# Interface edits in a minibinder against a ShKT domain-containing protein

The starting design was an 85-residue minibinder that rested its third and fourth helices, with their adjoining loops, against a mostly helical surface. Its target was a ShKT domain-containing protein from unclassified Deltaproteobacteria, of which the sequence shown may be one domain. All structures and binding outcomes described here were computed, not measured.

Target sequence: MLLGGSQKSAEQVVVSERSKIHGIAQSLGLSDGTAAMVSGATRHSCLETCQLKDDLCRSSDTICDIAKQHHDAEFSDTCLWASTLCTEAKDSCRRCEP

Starting design: SEEEEKKRVISEAVEKISKMSEEEAKETLDKLSEKSPLIKKYRDRAEKIGVAESPEELASLVVRNAILSKEEKEGISVTEEVILN

Structure prediction before any mutation:
Amino acid sequence: MLLGGSQKSAEQVVVSERSKIHGIAQSLGLSDGTAAMVSGATRHSCLETCQLKDDLCRSSDTICDIAKQHHDAEFSDTCLWASTLCTEAKDSCRRCEP
Amino acid sequence: SEEEEKKRVISEAVEKISKMSEEEAKETLDKLSEKSPLIKKYRDRAEKIGVAESPEELASLVVRNAILSKEEKEGISVTEEVILN
């Protein structure tokens, strides 16, 4: 996975990956627990749920790799936020499996 | 408002943490973790990831995330008790 080399490039990647995570989290109804689950949450098959978990956690890993490379408080905040959602997505996938 | 209270608590806590020694920040994190499963969860996760470079940075990161989480009342309450009192 390519990491942002400059501060500006890293910011652009983090913004993009955060947006993806936000969309997936809303679709899965994850822990930011907003009533917007209703507007963004959809029914998913188990396969879809676990595929979305993979996508979300991949984005989370990208943000956290960037946060470790760049000493930046906002990246670190975003990494912890993303990692928390990845854990919740993993739980959703696990609960979906028989 | 609730948003103003969150901002106040975060701002005051981060300022106090920034003035702590490394050892004071570690003790504060230990106290927070002992009193709050929410704090312990965020601390454990942040430590596993390795994003904080100092105990002060770790404490600030964890407090901010806890207060901005769904469990904000727990985050605010424990932060006021341990750090702001």

Target Leu80 lay at the centre of the site, surrounded by binder Tyr42, Arg45, Ala46, Leu61 and Asn65. Beside it, binder Ile49 and Val51 covered target Cys79, and binder Arg64 formed a salt bridge with target Asp77. At the edges, binder Glu53 reached target His71 and binder Lys70 reached target Gly33. Each trial was made on the running best and compared with it.

## Trial 1: V51H

Binder Val51, a loop residue resting against target Ser76 and Cys79, became histidine. The edit was predicted to hurt binding and was dropped. The variant could not be placed reliably on the target, possibly because a larger, polar ring did not fit the space occupied by valine.

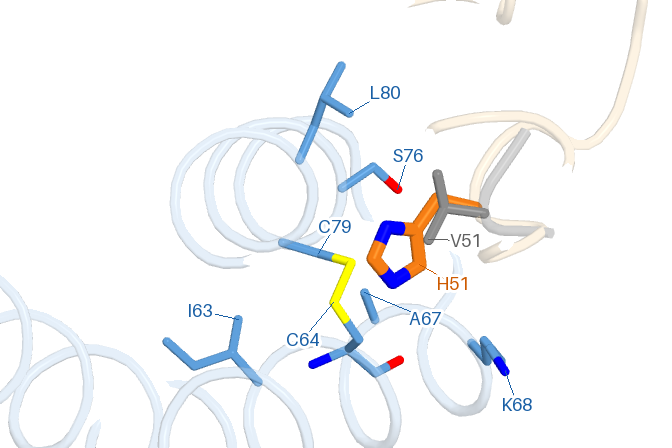
V51H overlaid on the earlier pose, with the old side chain in gray, the new one in orange and target residues, including Ser76 and Cys79, in blue. In every panel, a dashed line is a polar contact in that particular model; the discussion ignores those that don't recur across predictions.

## Trial 2: E71R

Binder Glu71, in a loop with no persistent target contact, became arginine. The prediction flagged a possible affinity gain, and the variant became the running best. Arg71 also lacked a stable partner, so contacts did not explain the gain. A positive charge may have better suited a site containing target Asp32 and Asp77.

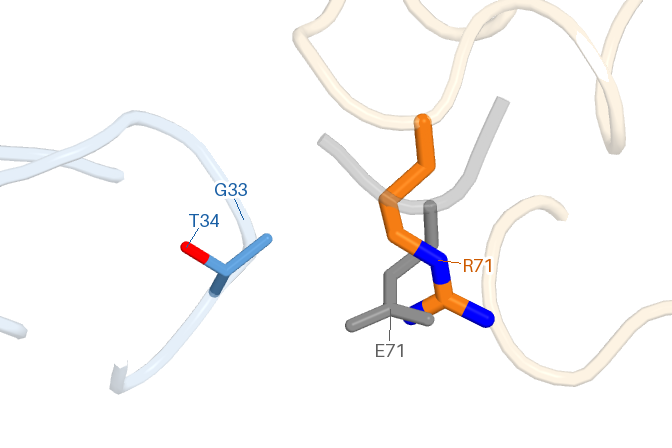
E71R with target Gly33 and Thr34.

## Trial 3: E53K and N65Q

Binder Glu53, a loop residue that touched and hydrogen-bonded to target His71, became lysine, while Asn65, on helix 4 against target Leu80, became glutamine. The variant behaved as an improved binder in the model, and both edits were carried forward.

Lys53 stayed against His71 without the hydrogen bond. Gln65 kept Leu80, reached target Trp81 and hydrogen-bonded to the backbone of target Asp77. Elsewhere, binder Lys41 gained a salt bridge with target Asp32. Glutamine's extra methylene plausibly supplied useful reach, but neither edit could be credited alone.

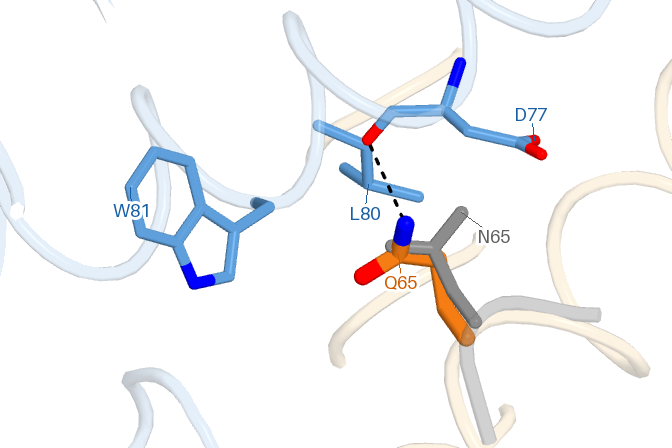
N65Q with target Asp77, Leu80 and Trp81.

## Trial 4: K41Q and K70I

Binder Lys41, on helix 3 and paired with target Asp32, became glutamine. Loop residue Lys70, by then lying against target Ser31 and Ala35, became isoleucine. According to the prediction, the binder became worse at holding the target, and neither edit was kept. Gln41 had no lasting contact, while Ile70 touched target Ser31 and Thr34. The lost salt bridge was a plausible cause, although the edits were not separated.

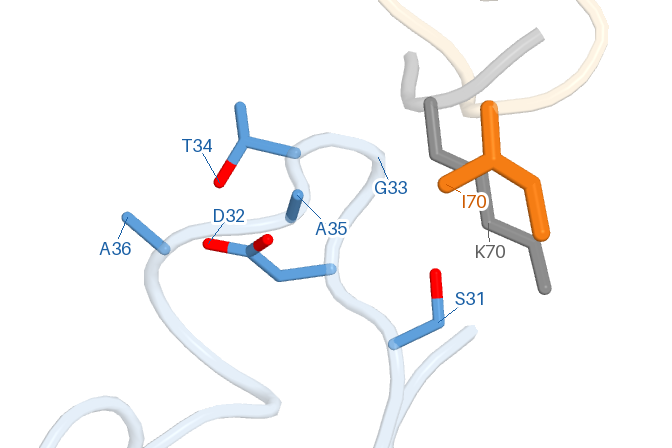
K70I with the target stretch from Ser31 to Ala36.

## Trial 5: K41L and Q65E

Leucine replaced binder Lys41, the partner of target Asp32, and glutamate replaced Gln65, which contacted target Asp77, Leu80 and Trp81. Together the edits hurt predicted binding severely and were discarded. No dependable binding arrangement emerged. Either edit could have been responsible: leucine cannot form a salt bridge, and glutamate would bring negative charge near Asp77 while removing a hydrogen-bond donor.

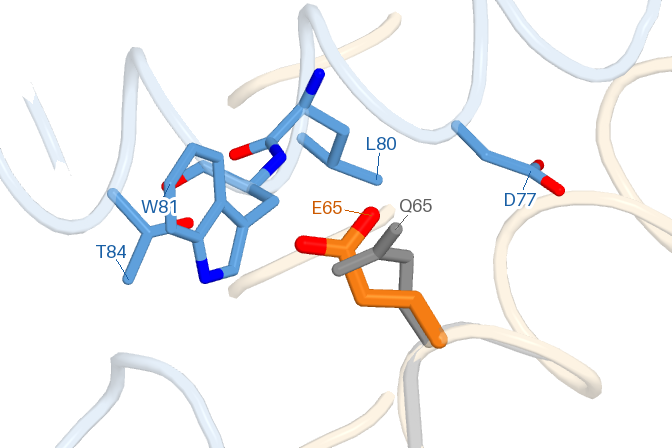
Q65E overlaid on the earlier pose, with target Asp77, Leu80, Trp81 and Thr84.

## Trial 6: E72Y

Binder Glu72, on helix 5 with no regular target partner, became tyrosine. The prediction suggested little effect on affinity, and the running best stayed as it was. Tyr72 did not engage the target either, and probably lay too far away for its ring to add packing.

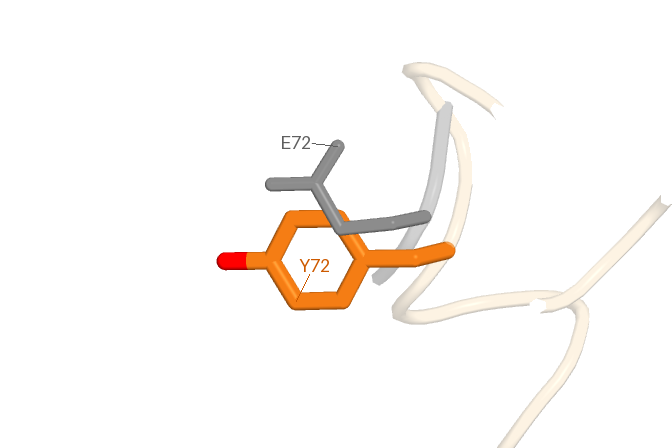
E72Y, with no target residue close enough to be drawn.

## Trial 7: K41E and E57Y

Binder Lys41, bridged to target Asp32, became glutamate, and Glu57, on helix 4 without a sustained target contact, became tyrosine. The modelled variant behaved as a badly compromised binder and was set aside. Its position on the target was uncertain. Repulsion between Glu41 and Asp32 may have contributed, but the edit at position 57 could have mattered as much.

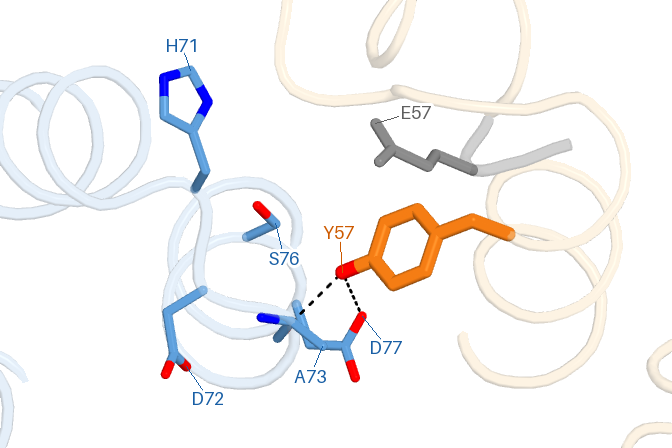
E57Y with target His71, Ala73, Ser76 and Asp77.

## Trial 8: L61Y

Binder Leu61, on helix 4 and seated against target Ser76, Asp77 and Leu80, became tyrosine. The prediction made the binder far worse at holding the target, so leucine was retained. The model found no convincing fit for the variant. A long, rigid phenol side chain was probably too bulky for this central position.

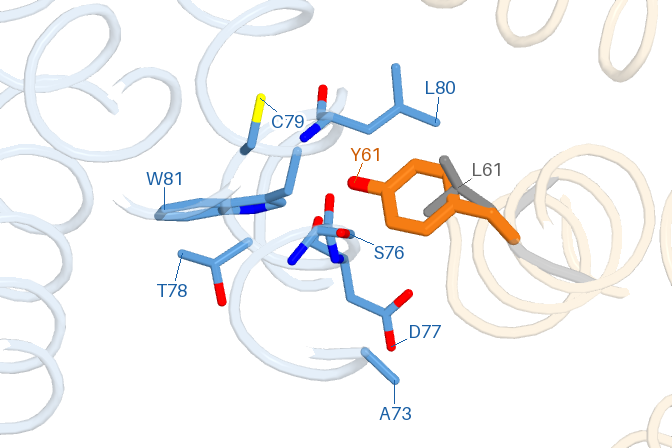
L61Y overlaid on the earlier pose, with target Ser76, Asp77 and Leu80.

## Trial 9: K41E and R64F

Binder Lys41 became glutamate and Arg64, on helix 4, became phenylalanine. The old residues formed salt bridges with target Asp32 and Asp77, respectively. The pair was predicted to hurt binding greatly and was not kept. New contacts could not be assigned with confidence. Removing the positive partners of both aspartates was a likely cause, though each edit's share was unknown.

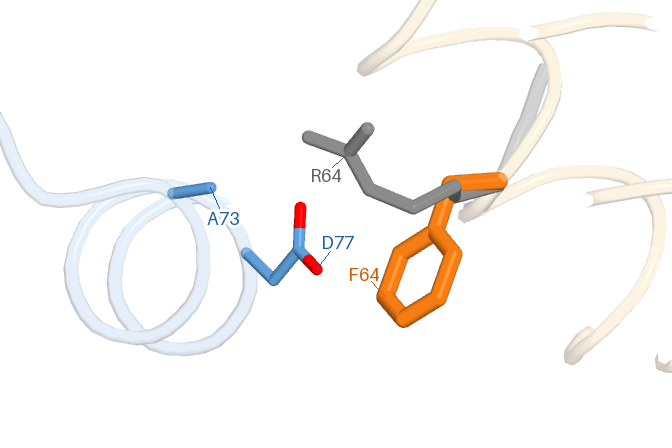
R64F overlaid on the earlier pose, with target Ala73 and Asp77.

## Trial 10: E57T

Binder Glu57, which had no consistent contact with the target, became threonine. The calculation flagged a possible large affinity loss, and the edit was dropped. Thr57 likewise made no stable contact, but binder Gln65 lost its packing against target Trp81. Contacts at position 57 did not explain the result. Threonine's β-branched side chain is less suited to helices and may have disturbed helix 4.

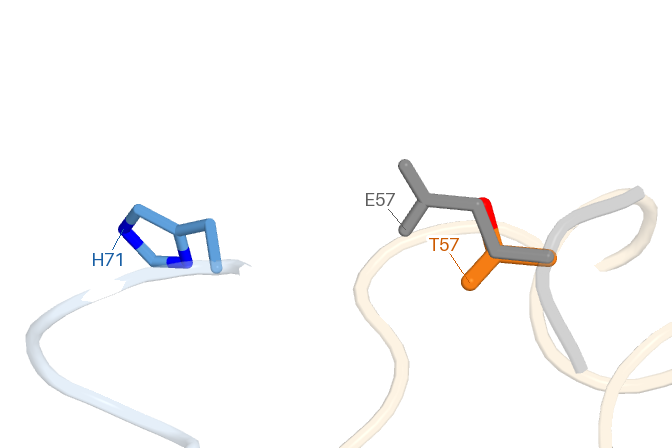
E57T with target His71.

## Trial 11: K70M

Binder Lys70, in its loop against target Ser31 and Ala35, became methionine. In the model, the variant bound about as well as the running best, which was retained. Met70 only grazed target Ser31, Gly33 and Thr34, suggesting that neither charge nor close packing mattered much at this edge.

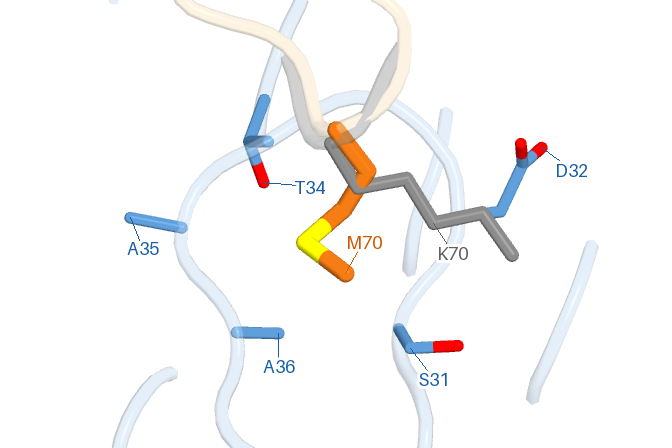
K70M with target Ser31, Thr34 and Ala35.

## Trial 12: R45H and L61I

Binder Arg45, on helix 3, lay across target Leu80, Ser83 and Thr84 and hydrogen-bonded to Thr84. It became histidine, while Leu61, against target Ser76, Asp77 and Leu80, became isoleucine. According to the prediction, the binder held the target far less well, and both edits were discarded. The complex was not reliably defined. Histidine may have packed poorly, or isoleucine's earlier branch point may have spoiled the fit at position 61.

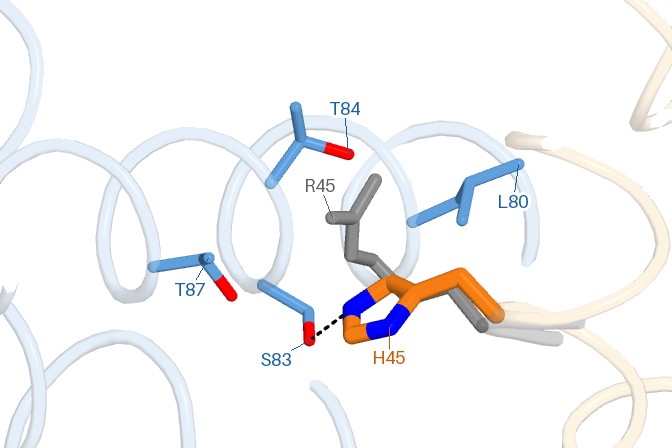
R45H with target Leu80, Ser83, Thr84 and Thr87.

## Trial 13: Q65L

Binder Gln65, which touched target Leu80 and Trp81 and hydrogen-bonded to the Asp77 backbone, became leucine. This edit sharply weakened predicted binding, so glutamine stayed. The variant had no well-supported placement. Despite its hydrophobic neighbours, the position seemed to favor a neutral amide, which asparagine and glutamine offered but leucine and glutamate did not.

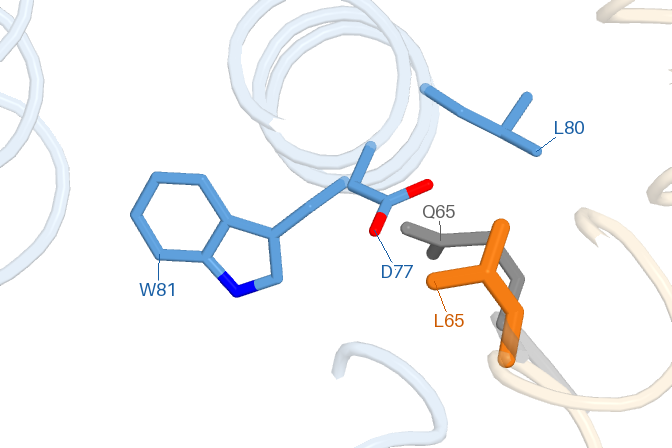
Q65L with target Asp77, Leu80 and Trp81.

## Trial 14: R64N

Binder Arg64, which lay against target Asp77 and paired with its charge, became asparagine. The prediction pointed to a large loss of affinity, and the edit was not adopted. No trustworthy set of contacts resulted. Short and uncharged, asparagine presumably could not replace the salt bridge.

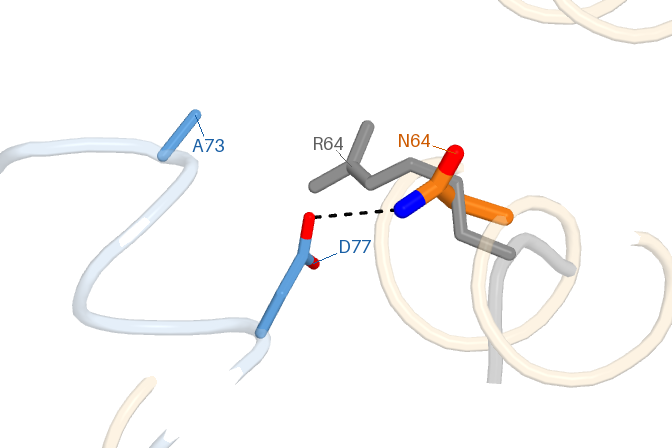
R64N with target Ala73 and Asp77.

## Trial 15: K53M

Binder Lys53, the loop residue against target His71, became methionine. The variant behaved as a severely compromised binder in the model and was dropped. Its binding geometry was unresolved, leaving no contacts to explain the loss. Since both glutamate and lysine had been accommodated, the position may favor a charged, well-solvated side chain.

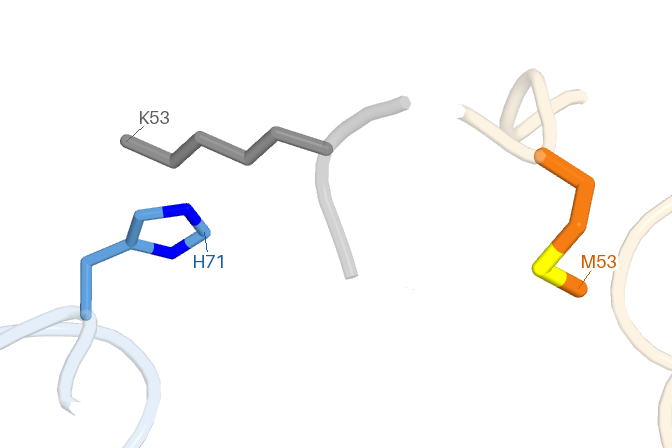
K53M overlaid on the earlier pose, with target His71.

## Trial 16: L61V and K70F

Binder Leu61, against target Ser76, Asp77 and Leu80, became valine, and Lys70, against target Ser31 and Ala35, became phenylalanine. The binder was predicted to be much worse at holding the target, and neither edit was kept. It could not be positioned with confidence. Valine may have left a central gap, consistent with the other losses involving position 61, but an effect of Phe70 could not be excluded.

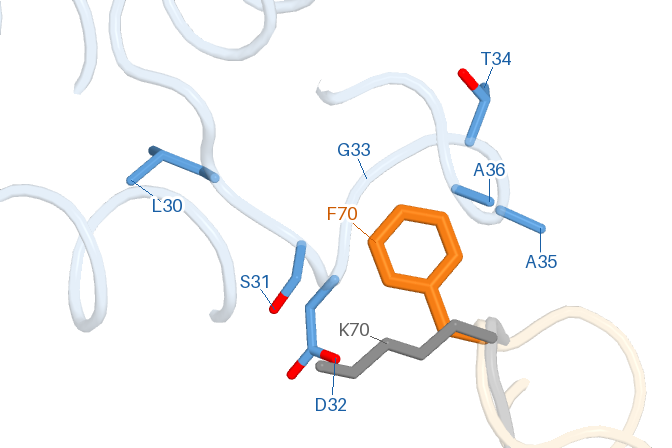
K70F overlaid on the earlier pose, with the target stretch from Leu30 to Ala36.

## Trial 17: R64Q

Binder Arg64, the salt-bridge partner of target Asp77, became glutamine. The edit did great harm to computed binding, and arginine was retained. The model did not settle on a reliable complex. Although longer than asparagine, glutamine also failed to stand in for arginine, suggesting a need for the positive charge that all three replacements lacked.

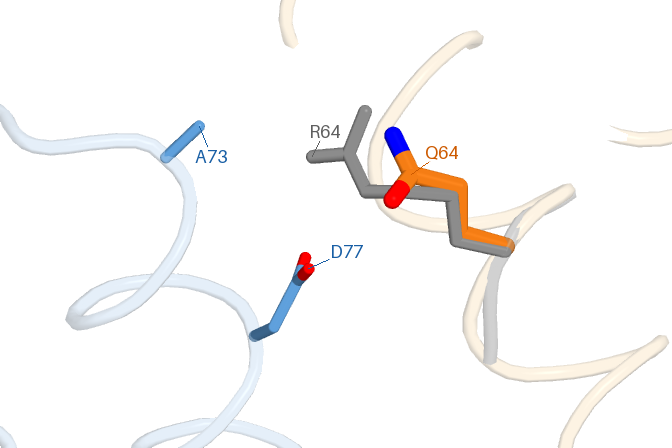
R64Q overlaid on the earlier pose, with target Ala73 and Asp77.

## Trial 18: R45I

Binder Arg45, which covered target Leu80, Ser83 and Thr84 and hydrogen-bonded to Thr84, became isoleucine. The prediction flagged a possible affinity gain, and the variant became the running best.

Ile45 touched the same three residues without the hydrogen bond. Binder Lys41 switched its salt bridge from target Asp32 to Glu88, and binder Ile49 exchanged contact with target Cys64 for Ser83. Binder Arg71 reached target Thr34, while binder Tyr42 left Leu80. A compact hydrophobic side chain may have suited this patch better, though the surrounding rearrangement could also have contributed.

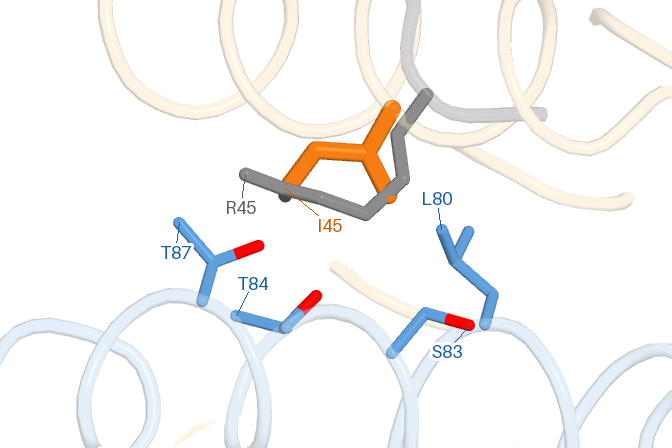
R45I with target Leu80, Ser83, Thr84 and Thr87.

## The design with R45I, E53K, N65Q and E71R

The overall best design carried these four edits and was predicted to bind far better than the start.

Final design: SEEEEKKRVISEAVEKISKMSEEEAKETLDKLSEKSPLIKKYRDIAEKIGVAKSPEELASLVVRQAILSKREKEGISVTEEVILN

Its interface was modelled with confidence. Binder Ile45, Ala46, Leu61 and Gln65 surrounded target Leu80, and binder Tyr42 hydrogen-bonded to the backbone of target Asp32. Gln65 still touched target Trp81, although its earlier hydrogen bond was not among the final contacts.

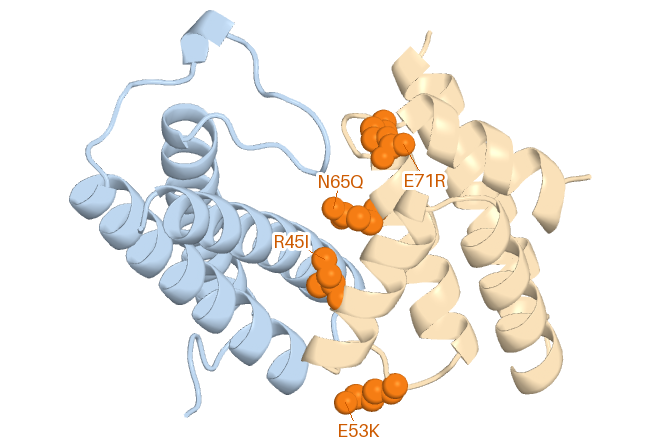
The whole final complex, with the target in pale blue, the binder in pale orange and side chains that differ from the start as orange spheres.

## What the target wants from a binder

The predictions favored closely fitted aliphatic side chains around target Leu80, with isoleucine at binder position 45 and leucine at 61, alongside the unedited Ala46. Binder Ile49 and Val51 extended this patch over target Cys79. At binder position 65 they favored a neutral amide, with glutamine reaching target Trp81.

Around this core, they favored binder Arg64 opposite target Asp77 and a charged residue such as Lys53 beside target His71. Arginine was preferred to glutamate at binder position 71. Binder Lys41 near a target carboxylate also appeared useful, although it was never edited alone.

The predictions argued against rings at binder positions 51 and 61, neutral residues at 64, leucine at 65, methionine at 53 and threonine at 57, even though that last position made no stable contact. Methionine at 70 and tyrosine at 72 were tolerated but brought no predicted gain.